Interviewer: The target is the Antitoxin SocA-like Panacea domain-containing protein from Halobacteria.

Target sequence: MPGKAKLNDMIEYLVSHFSGNALTRTKLVKLLYLADRESYIARDRQISNLNYIKYHYGPYSEDIVDTLQEMDGDKIRELSGRSSNGTYYRYEANSDYEGSTLTREERAILKQVLREFEDTQTKQLVETVYDLDDLDSIEKYTPLLQDTNVNVEQRAVNS

Starting nanobody sequence: QWQLVESGGGLVQAGGSLRLSCTASGFTLSNYDVAWYRQTAGNEREWVAFIMTSGFADYAKSVKGRFTISRDNAKNTVYLQMNSLKPEDTAVYYCATTDPGRGGGPGPEYWGQGTPVTVSS

Here is the predicted structure of the unmutated complex.
């Protein structure tokens, strides 16, 4: 599926260009969501084919975790650590970015998302994502990035 | 030994109120996000509410506006204030710690024993 190749390249792009503090799994999920959201608003389609749902900490897709497990040890590596909230996972690049399926526009979106949020703490990013589309009013497990629940007036990044 | 103990359940008439408590022993609860779940017989546990260490909270649609989750870090306790109770709120209520750092993955790792709530019509 073209969307799977795009997801792999999005993850590689974010991991290899991230220069902030630790890139946790939850933060990576939110950055992917924000990039797909920006594309949805700007181009009426996501970059990836991910089906995001509202979950415990906002937007989530199991395909992201599955893809991270497949990519571990190749273009990226998964590291584990401990925090006051238990075990967490974070990601670092194993190589320079070599992805070939993202367009210039799609890379620009990812770059803007990193520039805006790479230094944002994970829990603050969760709250920010909640605010963008009033997620506290949306029922758990509801599909996200739908015309009925995206607040197009709330852009996450400056154009 | 790490324990979570729920308390405050009981029998109450519809329209009434209860406050449930989730008290930790053996660890500092202010370092953890906490969620409340509930379970009726023969059903899976249903998420009710959560509160992050920052105080940020979210609720299931069925309880929003009626239930309030809060923290008292000095007492190592998280509360669920349940107002305007309905018979469909009848369940065993559980608290648990949760962790956002796992990308929204596995649910709570550690559970209390639960506190039963019965709302009579």
């Amino acid at each position: 599926m073209p969307g799977k190749a795009k997801l792999n390249d999005m993850i590689e792009y974010l991991v290899s260009h991230f220069s902030g503090n630790a890139l946790t799994r939850t933060k990576l999920v939110k950055l992917l969501y924000l990039a797909d959201r920006e594309s949805y608003i700007a181009r009426d389609r996501q970059i990836s084919n991910l089906n995001y749902i509202k979950y415990h900490y906002g937007p989530y897709s199991e395909d992201i975790v599955d893809t991270l497990q497949e990519m571990d040890g190749d273009k990226i590596r998964e590291l584990s650590g401990r925090s006051s909230n238990g075990t967490y996972y974070r990601y670092e690049a194993n190589s320079d970015y070599e992805g070939s399926t993202l367009t210039r526009e799609e890379r620009a979106i990812l770059k803007q998302v990193l520039r805006e949020f790479e230094d944002t703490q994970t829990k603050q990013l969760v709250e920010t994502v909640y605010d963008l589309d009033d997620l506290d009013s949306i029922e758990k497990y509801t599909p996200l990035l739908q015309d009925t629940n995206v607040n197009v007036e709330q852009r996450a990044v400056n154009s | 030994q790490w324990q979570l103990v729920e308390s405050g359940g009981g029998l109450v008439q519809a329209g009434g109120s209860l406050r449930l408590s989730c008290t930790a022993s053996g660890f500092t609860l202010s370092n953890y996000d906490v969620a409340w779940y509930r379970q009726t017989a023969g059903n899976e546990r249903e998420w009710v509410a959560f509160i992050m260490t920052s105080g940020f909270a979210d609720y299931a649609k069925s309880v929003k506006g009626r239930f309030t989750i809060s923290r008292d870090n000095a007492k190592n306790t998280v509360y669920l204030q349940m107002n305007s109770l309905k018979p469909e709120d009848t369940a065993v209520y559980y608290c648990a710690t949760t962790d956002p750092g796992r990308g929204g993955g596995p649910g709570p790792e550690y559970w209390g024993q639960g506190t039963p709530v019965t709302v009579s019509s």

The structures and binding effects discussed here, however believable, are computed rather than measured.

What happens with Phe50→Gln in the binder's CDR2 and Pro100→Glu in CDR3, numbering each chain sequentially?

Designer: Together they are predicted to weaken binding severely. Originally both residues rest against target Tyr57, and Pro100 also touches target Lys123 and makes a backbone hydrogen bond to Thr26. The variant has no reliable pose. Polar side chains may suit this patch poorly, but neither mutation can be blamed alone.

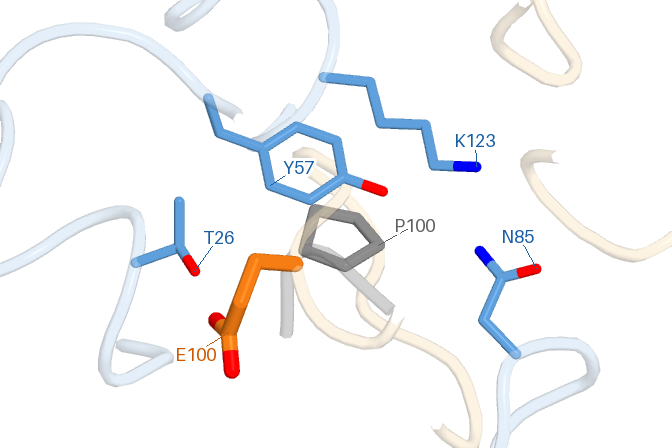
Pro100→Glu overlaid on the earlier pose, with the old side chain gray, the new one orange, and target Thr26, Tyr57 and Lys123 blue. These views use one predicted model apiece and draw its polar contacts as dashes; a bond that most other predictions lack is treated as absent in the text.

Interviewer: And Pro100→Ile by itself?

Designer: It comes out behind the starting design in the prediction, with no dependable placement. Isoleucine is nonpolar, so hydrophobicity alone seems insufficient. Its branching next to the backbone may fit badly beside target Tyr57.

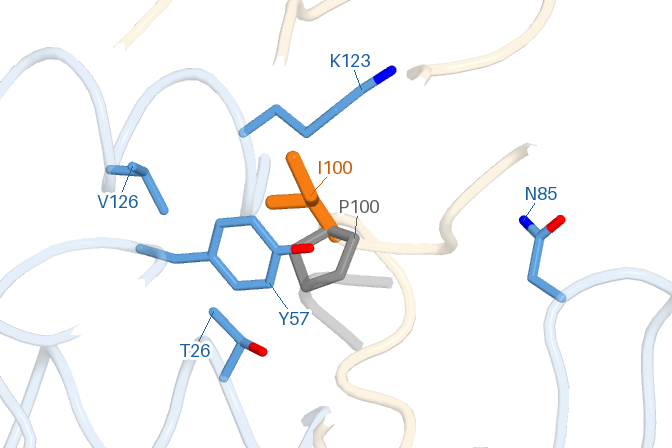
Pro100→Ile with target Thr26, Tyr57, Lys123 and Val126.

Interviewer: What about Thr98→Ile in CDR3?

Designer: That is predicted to strengthen binding, so it becomes the template, the base for further mutations. Threonine's hydrogen bond to target Tyr57 gives way to packing against His56 and Tyr57, suggesting those rings welcome a nonpolar neighbor. Contacts shift elsewhere too: binder Phe50 gains target His56, while binder Pro100 loses target Lys123.

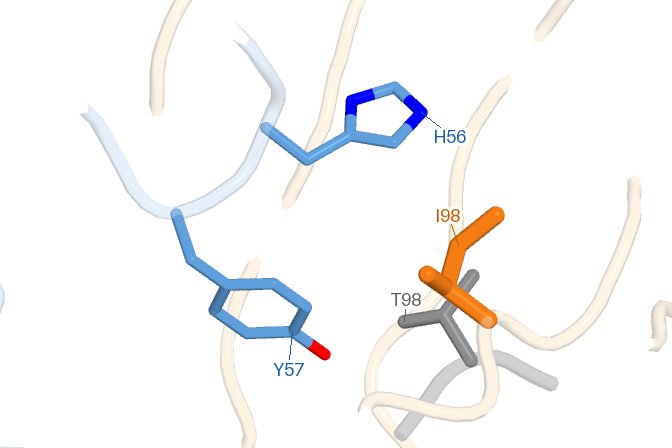
Thr98→Ile with target His56 and Tyr57.

Interviewer: How does Phe50→Tyr fare on that template?

Designer: It falls far behind in the prediction. The phenylalanine lies against target His56 and Tyr57, whereas the tyrosine design cannot be placed confidently. The added hydroxyl may lack room or a hydrogen-bonding partner.

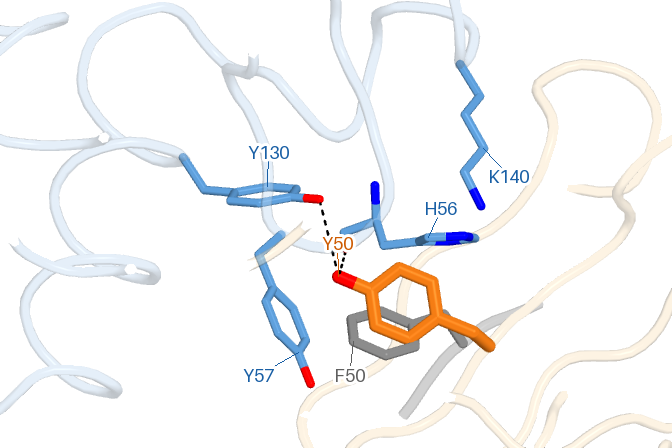
Phe50→Tyr with target His56, Tyr57, Tyr130 and Lys140.

Interviewer: And Asp58→Arg, in CDR2?

Designer: Predicted binding diminishes sharply. The aspartate forms a salt bridge with target Lys54, hydrogen-bonds to Tyr130 and touches Asp136. No trustworthy pose emerges for arginine, which would plausibly put a long, positive side chain beside that positive lysine.

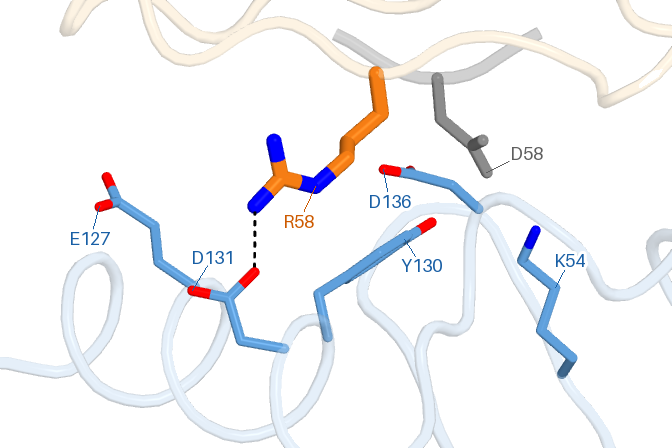
Asp58→Arg with target Lys54, Tyr130 and Asp136.

Interviewer: What does Gly104→Phe do in CDR3?

Designer: It is predicted to weaken binding greatly. In the template, the glycine backbone hydrogen-bonds to target Thr26. The variant's position is uncertain, but a bulky ring could keep the loop from approaching so closely.

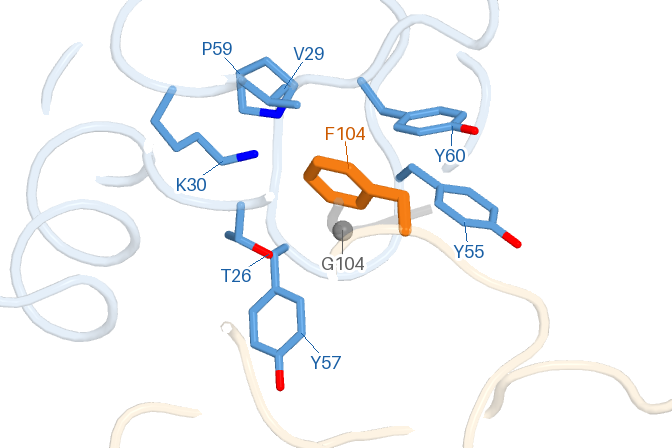
Gly104→Phe with target Thr26, Val29, Tyr57 and Tyr60.

Interviewer: How about Ser54→Met in CDR2?

Designer: The prediction puts it far behind, without a settled pose. Serine hydrogen-bonds to Glu127 on a target helix. Methionine is longer and has no hydroxyl, so it probably makes a poor partner for that carboxylate.

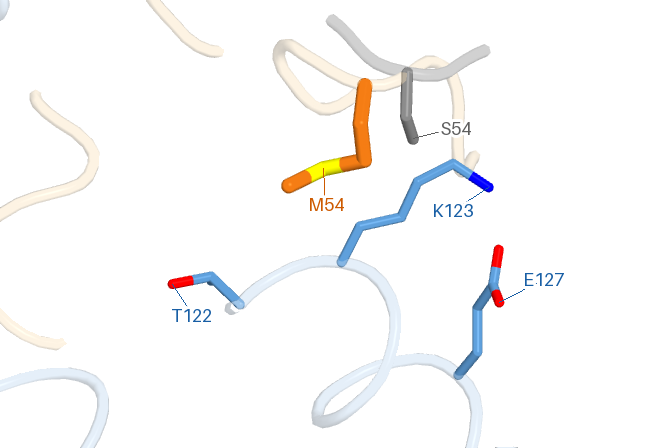
Ser54→Met with target Thr122, Lys123 and Glu127.

Interviewer: Back at binder position 58, what about Asp58→Thr?

Designer: This design is predicted to diminish binding, though less than the arginine one. Threonine still leans on target Tyr130 but loses the hydrogen bond to it and the salt bridge to Lys54. New contacts elsewhere, including binder Tyr37 with target Lys140, apparently don't compensate. Both substitutions suggest the negative charge matters.

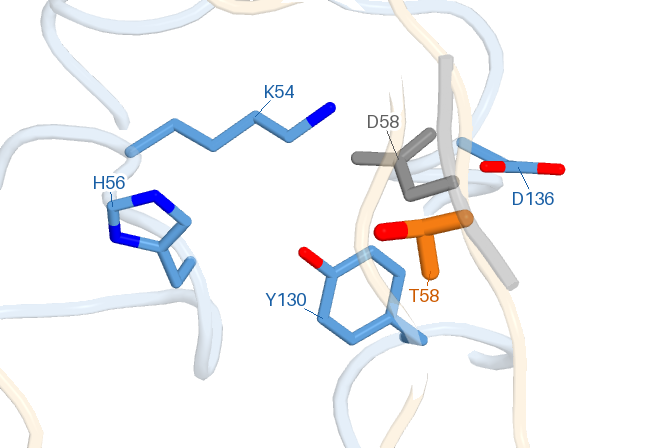
Asp58→Thr with target Lys54, His56, Tyr130 and Asp136.

Interviewer: And Asp33→Tyr in CDR1?

Designer: Much weaker binding is predicted. The aspartate hydrogen-bonds to target Tyr57 and pairs with the charge of Lys123. Tyrosine yields no convincing pose, perhaps because it removes that salt bridge while adding bulk.

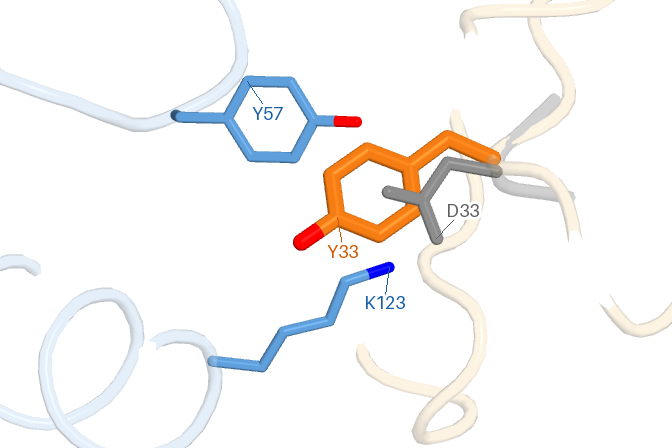
Asp33→Tyr overlaid on the earlier pose, with target Tyr57 and Lys123.

Interviewer: What comes of pairing Phe50→Gln with Gly103→Asn in CDR3?

Designer: The pair comes out far behind in the prediction, its placement unresolved. Glutamine removes the ring that meets target His56 and Tyr57. Gly103 only grazes the target around Arg25 and Thr26, though asparagine might alter the loop's shape. Their effects can't be separated.

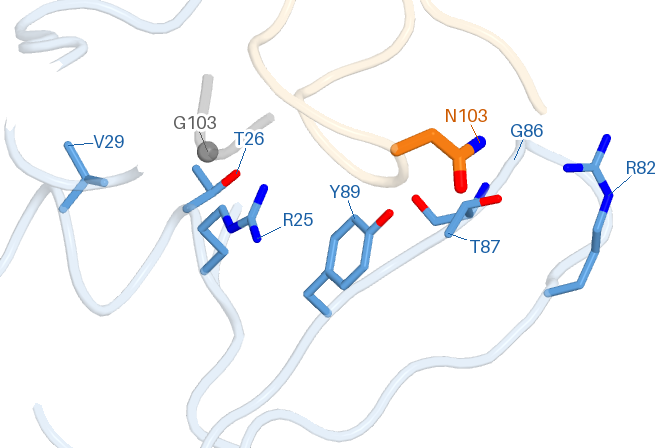
Gly103→Asn overlaid on the earlier pose, with target Arg25, Thr26, Val29 and Tyr89.

Interviewer: What about Ala35→His in CDR1?

Designer: It is predicted to diminish binding heavily. Alanine just brushes target His56, and the variant has no clear pose to inspect. My inference is that this position has little space for a ring.

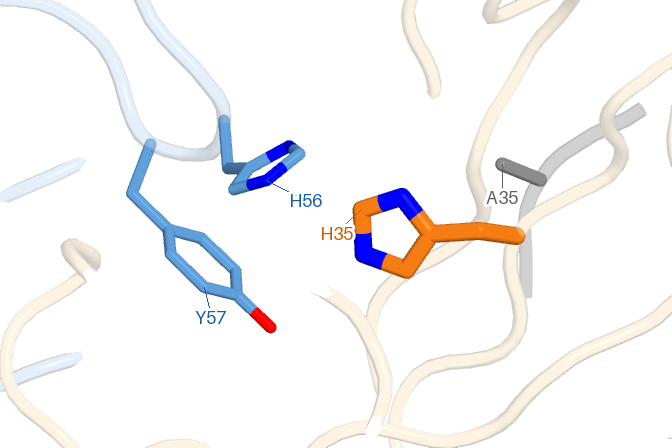
Ala35→His with target His56 and Tyr57.

Interviewer: And Phe56→Trp in CDR2?

Designer: Predicted binding weakens drastically. The phenylalanine sits against target Glu127 and Tyr130, while the tryptophan design finds no reliable arrangement. Although both are aromatic, the larger ring system may not fit along that helix.

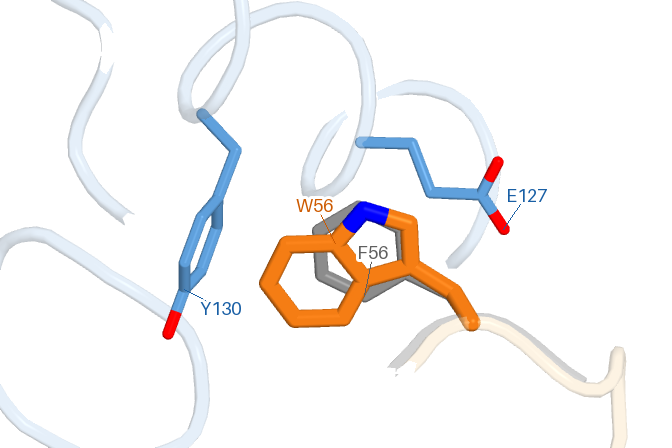
Phe56→Trp overlaid on the earlier pose, with target Glu127 and Tyr130.

Interviewer: How do Tyr32→Arg in CDR1 and Asp99→Thr in CDR3 do together?

Designer: They land far behind in the prediction, with the pose in doubt. Tyr32 hydrogen-bonds to the backbone of target Ser84 and rests on Asn85, whereas Asp99 hardly reaches target Thr87. Losing the ring or shifting the charge could matter, but neither mutation is isolated.

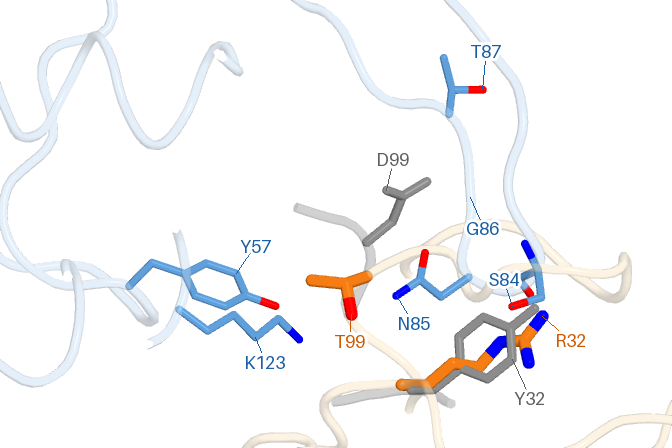
Tyr32→Arg and Asp99→Thr overlaid on the earlier pose, with target Ser84, Asn85 and Thr87.

Interviewer: What does Asn31→Gln do in CDR1?

Designer: Predicted binding is essentially unchanged. A backbone hydrogen bond to target Asn85 is exchanged for packing against Ser84, seemingly an even trade. The template still carries only Thr98→Ile.

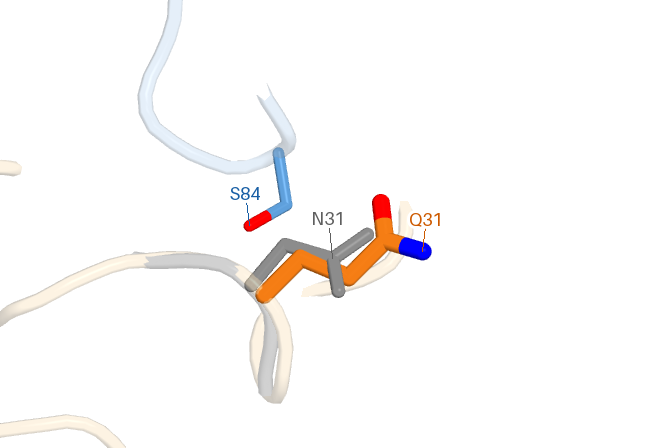
Asn31→Gln with target Ser84.

Interviewer: And Pro100→Leu with Gly101→Ser, in CDR3?

Designer: They are predicted to boost binding greatly, and both join the template. Where proline lay against target Tyr57, leucine also reaches Thr26, Thr122 and Lys123, and its backbone hydrogen-bonds to Thr26 and Tyr57. Serine trades glycine's backbone bond to target Arg25 for a hydrogen bond to the Thr87 backbone and contact with Tyr88. Nearby, binder Arg102 meets target Tyr89, and binder Gly103 bonds to target Thr26.

Leucine branches farther from the backbone than isoleucine, which may let it fit better, but serine could be contributing just as much.

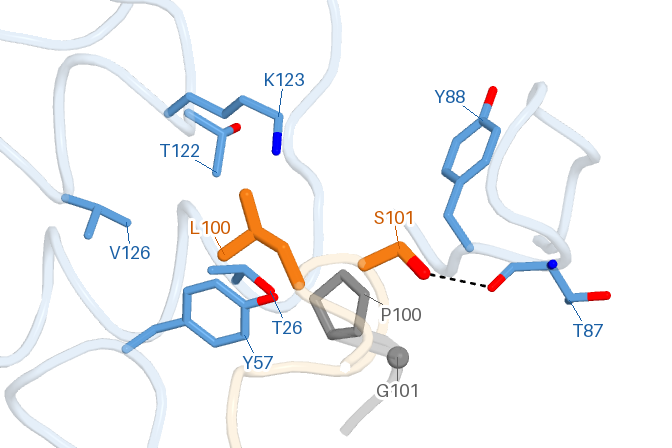
Pro100→Leu and Gly101→Ser with target Thr26, Tyr57, Thr87, Tyr88, Thr122 and Lys123.

Interviewer: What about Ser54→Tyr in CDR2 with Pro106→Leu in CDR3?

Designer: That design comes out far behind the new template in the prediction and lacks a credible pose. Ser54 hydrogen-bonds to target Glu127, while Pro106 scarcely contacts target His56. Tyrosine, like methionine, may be too large for the serine's place, though losing the proline could also disturb CDR3.

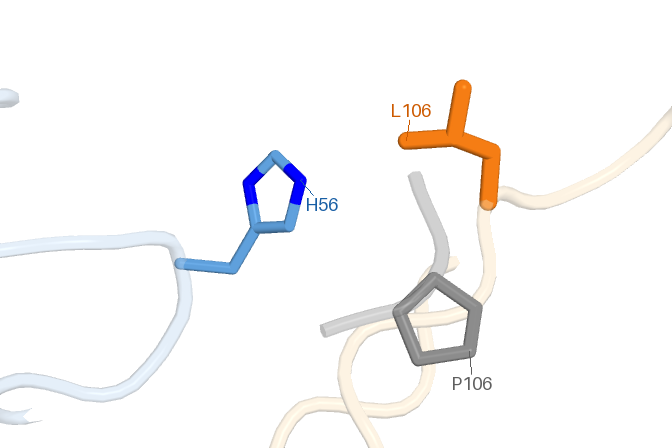
Pro106→Leu overlaid on the earlier pose, with target His56.

Interviewer: Which design ranks highest overall?

Designer: The one carrying Thr98→Ile, Pro100→Leu and Gly101→Ser. It is far ahead of the start in the prediction, and its interface is modelled with moderate confidence.

Final sequence: QWQLVESGGGLVQAGGSLRLSCTASGFTLSNYDVAWYRQTAGNEREWVAFIMTSGFADYAKSVKGRFTISRDNAKNTVYLQMNSLKPEDTAVYYCATIDLSRGGGPGPEYWGQGTPVTVSS

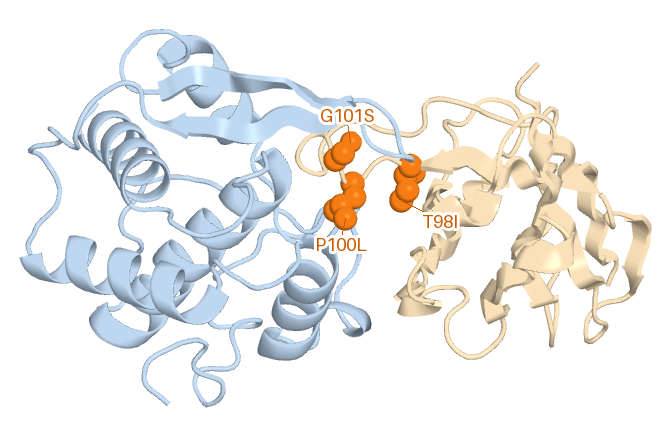
The whole final complex, with the target pale blue, the binder pale orange and the side chains that differ from the start as orange spheres.

Interviewer: So what does this target want from a binder?

Designer: The predictions favor nonpolar packing around target Tyr57, supplied by binder Phe50, Ile98 and Leu100. The leucine is favored in combination with a small, polar Ser101, which reaches the target strand at Thr87 and Tyr88. Binder Phe56 adds a ring against target Glu127 and Tyr130, and binder Tyr32 covers the target's Ser84 and Asn85 loop.

Around that packing, they favor matched polar partners: acidic side chains at binder positions 33 and 58 for target Lys123 and Lys54, respectively, and a small hydrogen-bond donor at binder position 54 for target Glu127. Binder position 31 accepts either asparagine or glutamine.

They argue against removing those acids, enlarging either phenylalanine, putting isoleucine at binder position 100, or adding bulk at binder Ala35, Ser54 or Gly104. In these models, the shape of a side chain seems to count as much as its chemical class.